This site posed the problem of holding on to a surface where charges of both signs, exposed backbone and a few greasy side chains lie close together. A binder had to satisfy the polar groups, which water already does well, while covering the nonpolar ones. The target was an ankyrin repeat domain-containing protein from Weeksellaceae, and the binder was a 114-residue nanobody. Nobody measured binding: every structure and effect here came from prediction.

Target sequence: MKKLFSASFILLLLATISAQEITSEIKMMFKNDDITNFKKIISPEMINKCYSIENSSYSLLALSIKMDRPKIFNKLIEEKANLHLICDDKSPLMYAAKYGNADFTQKLLEKGVDKNQKSAKGNTALYYANKYSHSEIIKMLQ

Starting nanobody: QVQLVESGGGLVQAGGSLRLSCAASGSISDFNRIGWYRQAPGKQRELVAAISGSGRINYADSVKGRFTLSRDNAKNTVYLQMNSLKPEDTAVYYCNVEAWRPYWGQGTQVTVSS

The predicted pose of the binder on its target:
Amino acid sequence: MKKLFSASFILLLLATISAQEITSEIKMMFKNDDITNFKKIISPEMINKCYSIENSSYSLLALSIKMDRPKIFNKLIEEKANLHLICDDKSPLMYAAKYGNADFTQKLLEKGVDKNQKSAKGNTALYYANKYSHSEIIKMLQ
Amino acid sequence: QVQLVESGGGLVQAGGSLRLSCAASGSISDFNRIGWYRQAPGKQRELVAAISGSGRINYADSVKGRFTLSRDNAKNTVYLQMNSLKPEDTAVYYCNVEAWRPYWGQGTQVTVSS
């Protein structure tokens, strides 16, 4: 009885945390940094969801950083997106450090993000800046 | 699926120049970055230069002013012009495309003799 209970509980937890598959409409908006249409569809329940793409999962904020989409990034900051949300492995700051985006890194730091937050693998944003040799970001995160 | 064809590596004397090319094929229309990384023996792979989907270009500090990244959209090709080469530029240079996932070339050897 307790073993069956544990299996059912695990299945319910997985269902409640599974990422939503990203729609083609949202992908196209991100491809083009399409703030005009993005503004029309953005809602409070979308801002902090996890979206599935190619066996990975991202928040909208993390995806805007990964794809270097400044218009969508700024809109999500205005909408008070969770700056620490980890959907798969990395926070928004960790993606900015990985991809060497000094402007997004600076903007996140100005918003007071915890630069010591750890990824699912136990790594900080500074670790990713060092791994990918982004010297400007290393200085910002030290 | 993206296929990357690198060319232009080789042996050169210090102070010389090389031009690396990376021709991308397949479904590159949704990429978010393209550029070059390098790896010297016993070292981590490091960024050399990359251009993002927004047109932002990042250069490693060690190559600024000597290397120039450019792109020919009609040929779907990225170039790395490497001038004033130094022995410390010796490495395998990798083309990288970040679409929804990363794609890597097989690498091309650049050797700068003193």

Numbering runs sequentially along each chain, with no antibody scheme. Each mutant was built from the working design, the best so far, and compared with it.

## Mutant 1: S54->F/E98->Q

Binder S54, in CDR2, hydrogen-bonded to target D68. Binder E98, in CDR3, formed a salt bridge with target K66 and both hydrogen-bonded to and lay against target Y99. With S54->F/E98->Q, predicted affinity fell sharply. The mutant could not be placed reliably on the target. Losing either the hydroxyl or the charge could have been responsible.

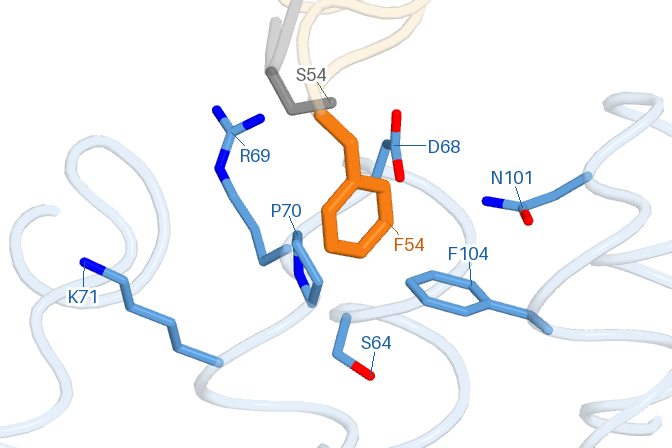
S54->F is laid onto the earlier pose near target D68, R69 and P70, with the old side chain gray, the new one orange and target residues blue. Here and below, any dashes link polar atoms that lie close in one sampled model; the discussion ignores those that don't recur across predictions.

## Mutant 2: R33->K

Binder R33, in CDR1, rested against target Y99 and hydrogen-bonded to its backbone. What R33->K produced was much weaker predicted binding. The lysine hardly reached Y99, and a new backbone hydrogen bond from binder S54 to target D68 did not compensate. Charge was conserved, so arginine's reach and flat, hydrogen-bonding guanidinium group probably mattered.

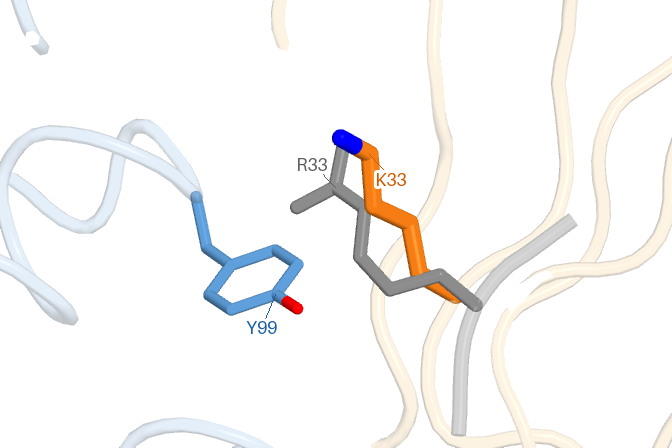
R33->K is shown beside target Y99.

## Mutant 3: N58->V

Binder N58, in CDR2, hydrogen-bonded to the backbone of target G100. The N58->V mutant was predicted to be neither clearly stronger nor weaker, and was not kept. Valine only grazed G100, suggesting that the lost bond was worth little more than one to water.

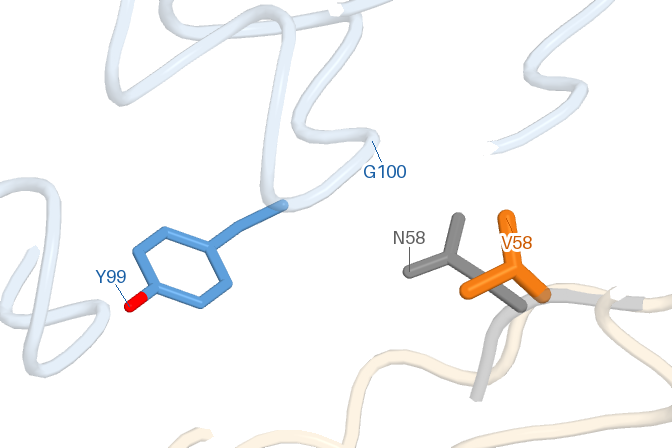
N58->V is shown with target Y99 and G100.

## Mutant 4: S52->N

Binder S52, in CDR2, sat against target D68 and hydrogen-bonded to it. This swap tended to worsen binding in the prediction. Asparagine made little contact with D68, and binder R56 lost its hold on target D68, G100 and N101, although binder W100 picked up target L63. The larger side chain may have crowded the loop out of position.

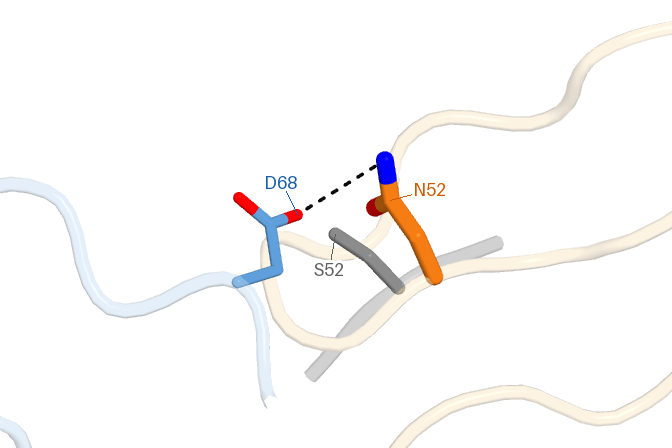
S52->N is shown next to target D68.

## Mutant 5: D30->S/R56->P

Binder D30, in CDR1, lay against target K31. Binder R56, in CDR2, formed a salt bridge with target D68, hydrogen-bonded to the G100 backbone and touched N101. With both swaps, computed affinity dropped steeply. No dependable binding mode emerged. Proline cannot make arginine's bonds and may have distorted CDR2, but its effect was not separated from that of D30->S.

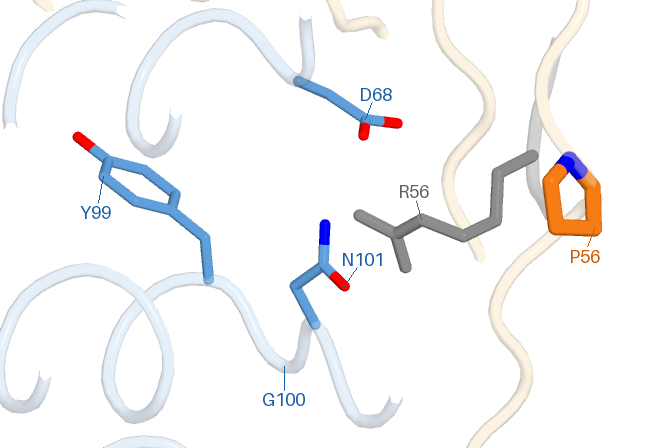
R56->P is laid onto the earlier pose among target D68, G100 and N101.

## Mutant 6: R33->S/E98->V

Binder R33 and E98 both contacted target Y99, and E98 also paired with target K66. Together the swaps produced far weaker predicted binding. The complex had no well-defined arrangement, plausibly because two short side chains could not replace the long, charged ones around Y99.

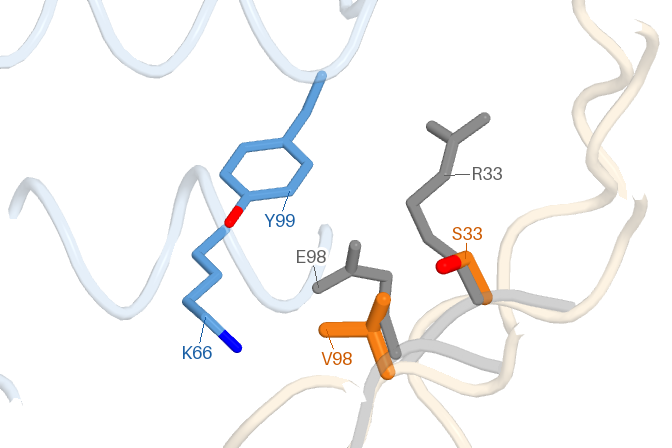
R33->S/E98->V is shown with target K66 and Y99.

## Mutant 7: S29->G

Binder S29, in CDR1, had no lasting contact with the target. The S29->G mutant was modelled as about equal in binding to the working design, which stayed unchanged. Glycine made no lasting contact either, so there was apparently little to gain or lose.

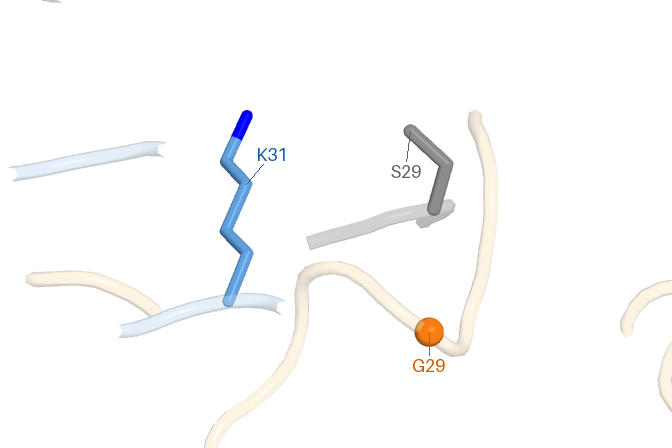
S29->G is shown with target K31.

## Mutant 8: R56->N/R101->H

Binder R56 reached target D68, G100 and N101, while binder R101, in CDR3, only brushed target E54. This pair tended to weaken predicted binding. Histidine settled against E54 and hydrogen-bonded to it, but asparagine had no stable partner, and binder R33 lost its bond to the target Y99 backbone. The losses seemed to outweigh the gain, though neither swap was tested alone.

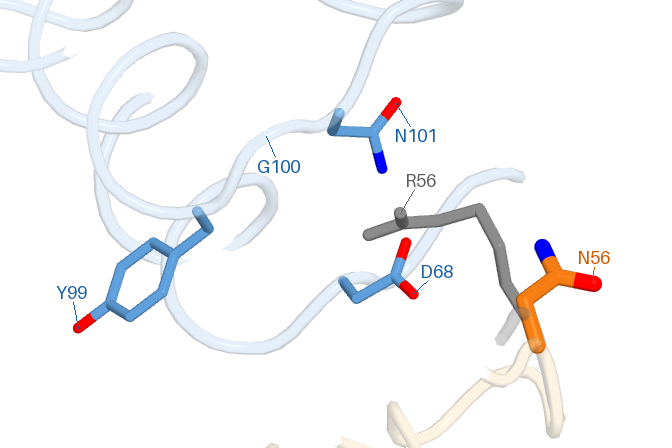
R56->N is shown near target D68, G100 and N101.

## Mutant 9: E98->V

Here the binder glutamate that engaged target K66 and Y99 was replaced by itself. With E98->V, predicted affinity fell a long way. No convincing complex formed. Valine can neither pair with lysine nor hydrogen-bond through its side chain, which suggested that the carboxylate anchored the binder. This swap was enough to account for mutant 6, and losing the same charge may have hurt mutant 1.

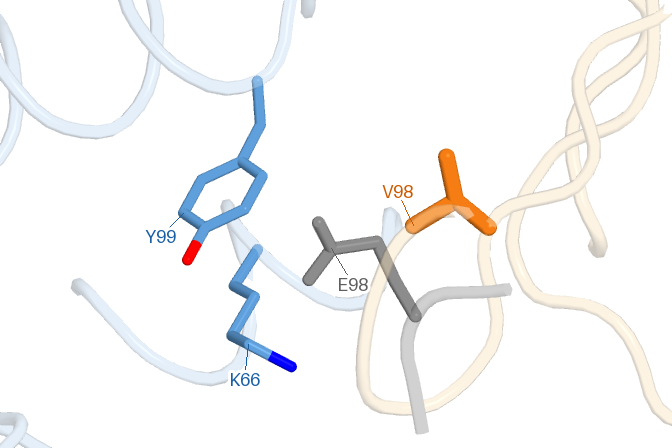
E98->V is shown beside target K66 and Y99.

## Mutant 10: A99->D/W100->F

In CDR3, binder A99 grazed target K66, and binder W100 lay across target K27, I53, E54 and M67. What the two swaps produced was much tighter predicted binding, and this became the working design.

Phenylalanine kept K27, I53 and M67, left E54, and added target K31 and L63. The aspartate only skimmed K31 and K66. In CDR2, the backbones of binder G53 and S54 gained hydrogen bonds to target R69 and D68 respectively, and S54 met target P70. Binder R33 lost its bond to the target Y99 backbone. The smaller ring may have seated better on the nonpolar patch, while aspartate suited the nearby lysines; their contributions were not separated.

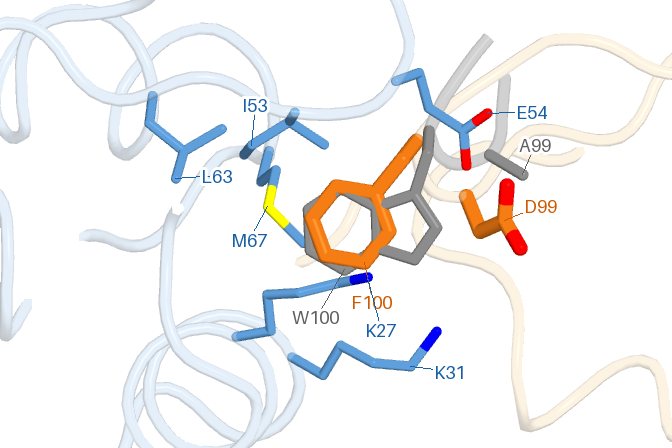
A99->D/W100->F is shown among target K27, K31, I53, L63 and M67.

## Mutant 11: N32->D/D99->W

Binder N32, in CDR1, rested on target M67, and binder D99 lightly touched target K31 and K66. This mutant was predicted to be much the weaker binder. Binder D32 kept M67 and formed salt bridges with target K66 and R69, while W99 lay against K31 and bonded to K66 through its backbone. However, the backbone bonds from binder G53 and S54 disappeared. The new contacts may have come at the cost of CDR2's fit.

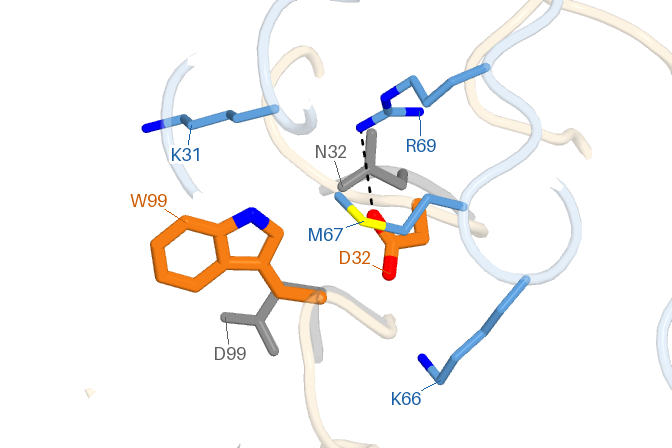
N32->D/D99->W is shown with target K31, K66, M67 and R69.

## Mutant 12: G53->S/F100->V

The backbone of binder G53 hydrogen-bonded to target R69, and binder F100 covered target K27, K31, I53, L63 and M67. This combination greatly worsened modelled binding. The binder's position became uncertain. Valine was probably too small to span the patch, although an effect of the serine could not be excluded.

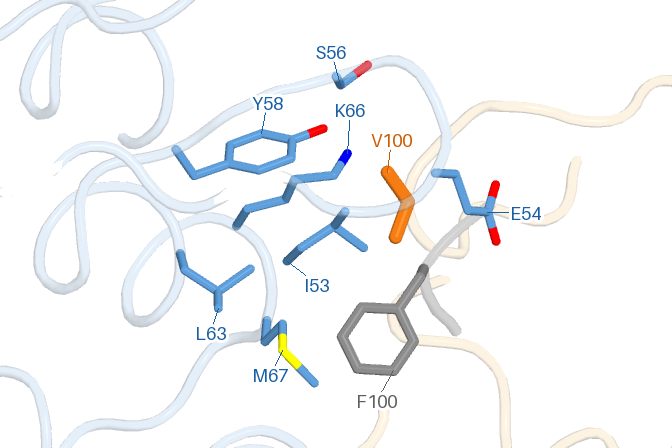
F100->V is shown near target I53, Y58, L63 and M67.

## Mutant 13: G53->Y

Binder G53 had no side chain to add to its backbone bond with target R69. With G53->Y, predicted affinity rose, and the swap was carried forward.

Tyrosine lay against target D33, D68 and R69 and hydrogen-bonded to the backbone of target N32. Binder D30 gained a salt bridge with target K31, and both its backbone and binder N32 bonded to R69. Binder S52 lost its hydrogen bond to D68, and binder R56 its salt bridge. The ring probably filled unused space, with a polar tip suited to these surroundings.

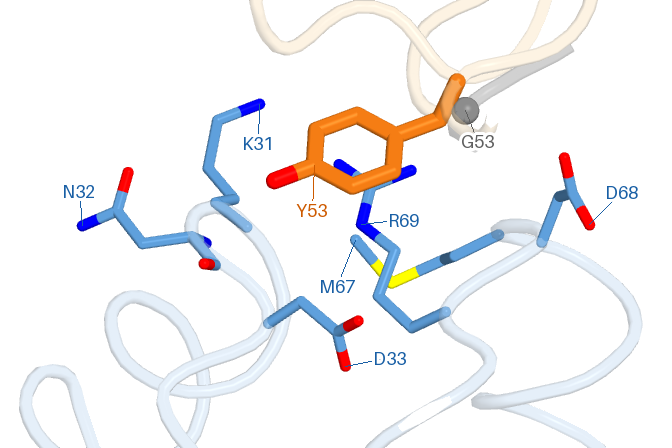
G53->Y is shown among target N32, D33, D68 and R69.

## Mutant 14: S52->G/D99->A

By now binder S52 merely leaned on target D68, and binder D99 formed a salt bridge with target K31. The two swaps produced tighter predicted binding, and both were kept.

Glycine scarcely met D68, and alanine only grazed target K66. Binder R33 gained a hydrogen bond to the target I65 backbone, and binder F100 gained contact with target L63 and K66. Binder D30 lost its backbone bond to target R69, Y53 its packing against D68, and R56 a bond to the target Y99 backbone. Smaller side chains may have let the loops settle, consistent with the cost of asparagine at 52, but neither swap could be credited alone.

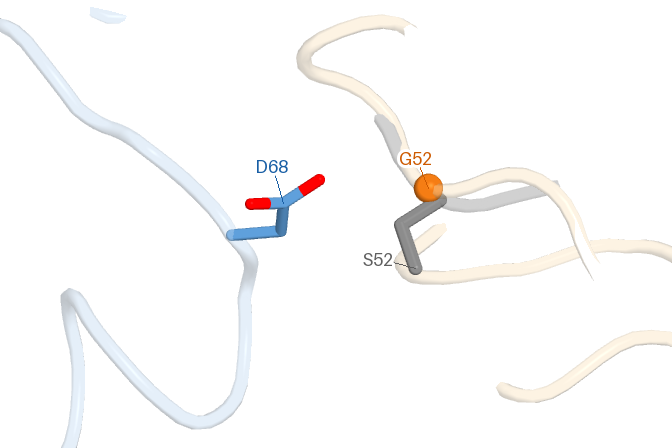
S52->G is shown beside target D68.

## Mutant 15: R33->L/Y53->I

Binder R33 bonded to the backbones of target I65 and K66 and rested on Y99. Binder Y53 engaged target N32, D33, D68 and R69. Toward the target, this mutant was by far the weaker binder in the prediction. It found no trustworthy placement. Both replacements were purely aliphatic, so either could have left polar target groups unsatisfied.

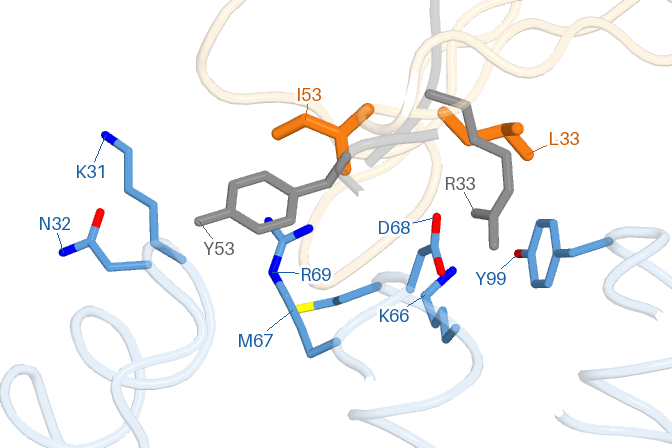
R33->L/Y53->I is shown with target N32, K66, R69 and Y99.

## Mutant 16: S54->N

Binder S54 held target D68 through both hydroxyl and backbone, and touched P70. This swap made computed binding much worse. Asparagine barely reached D68; binder R56 came off target N101, and F100 off K66. Binder framework residues Y37 and L47 now met target Y132, and binder N58 bonded to the target Y99 backbone. The nanobody seemed to have shifted, perhaps because only a small side chain fitted beside D68.

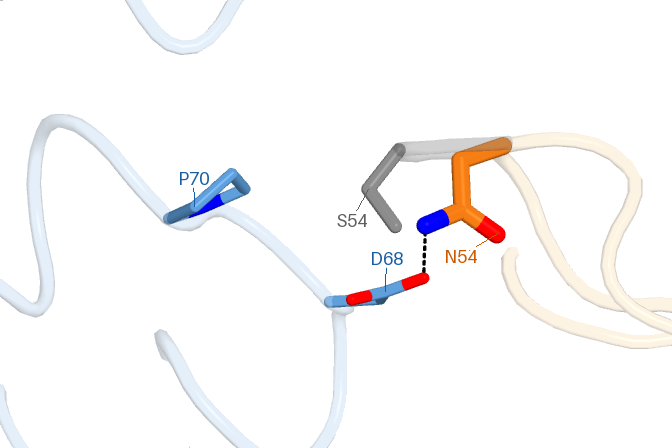
S54->N is shown with target D68 and P70.

## Mutant 17: R33->I/R56->H

Binder R33 still engaged target I65, K66 and Y99, while binder R56 lay against target N101 and hydrogen-bonded to it. With R33->I/R56->H, predicted affinity fell heavily. Isoleucine kept Y99 but lost the backbone bonds, histidine made no persistent contact, and binder N58 let go of target G100. Packing alone apparently could not replace the arginines' hydrogen bonds, though the loss could not be apportioned.

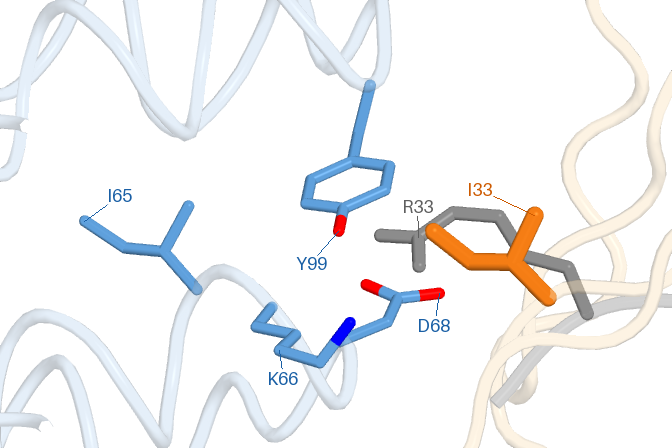
R33->I is shown near target I65, K66 and Y99.

## What the target wants

The best design was mutant 14, which differed from the start by S52->G/G53->Y/W100->F, position 99 having returned to alanine. It was predicted to bind far better than the starting nanobody, with a confidently modelled interface.

Final nanobody: QVQLVESGGGLVQAGGSLRLSCAASGSISDFNRIGWYRQAPGKQRELVAAIGYSGRINYADSVKGRFTLSRDNAKNTVYLQMNSLKPEDTAVYYCNVEAFRPYWGQGTQVTVSS

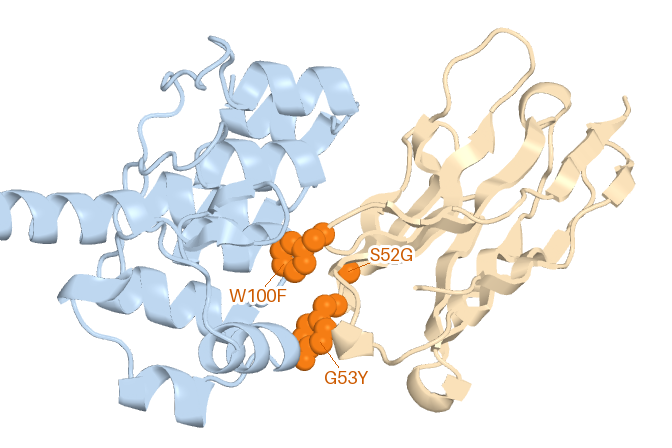
The final complex is shown with the target pale blue, the binder pale orange and the side chains that differ from the start as orange spheres.

The predictions favored a binder built around target residues 65 to 70. They favored glutamate at binder 98 to pair with target K66, and arginine at 33 to bond to the target I65 and K66 backbone while resting on Y99. In CDR2 they favored tyrosine at 53 against target D33 and R69, serine at 54 to grip target D68, and little bulk at 52. Phenylalanine at 100 covered target I53, Y58, L63 and M67, and arginine at 56 held target N101, though these two positions were only ever changed alongside others.

The predictions disfavored removing the charge at binder 98, replacing arginine 33 even with lysine, and enlarging serine 52 or 54. Positions 29 and 58 tolerated the swaps tried. Extra salt bridges were no guarantee of improvement, and were best avoided when they came with the loss of CDR2's backbone bonds.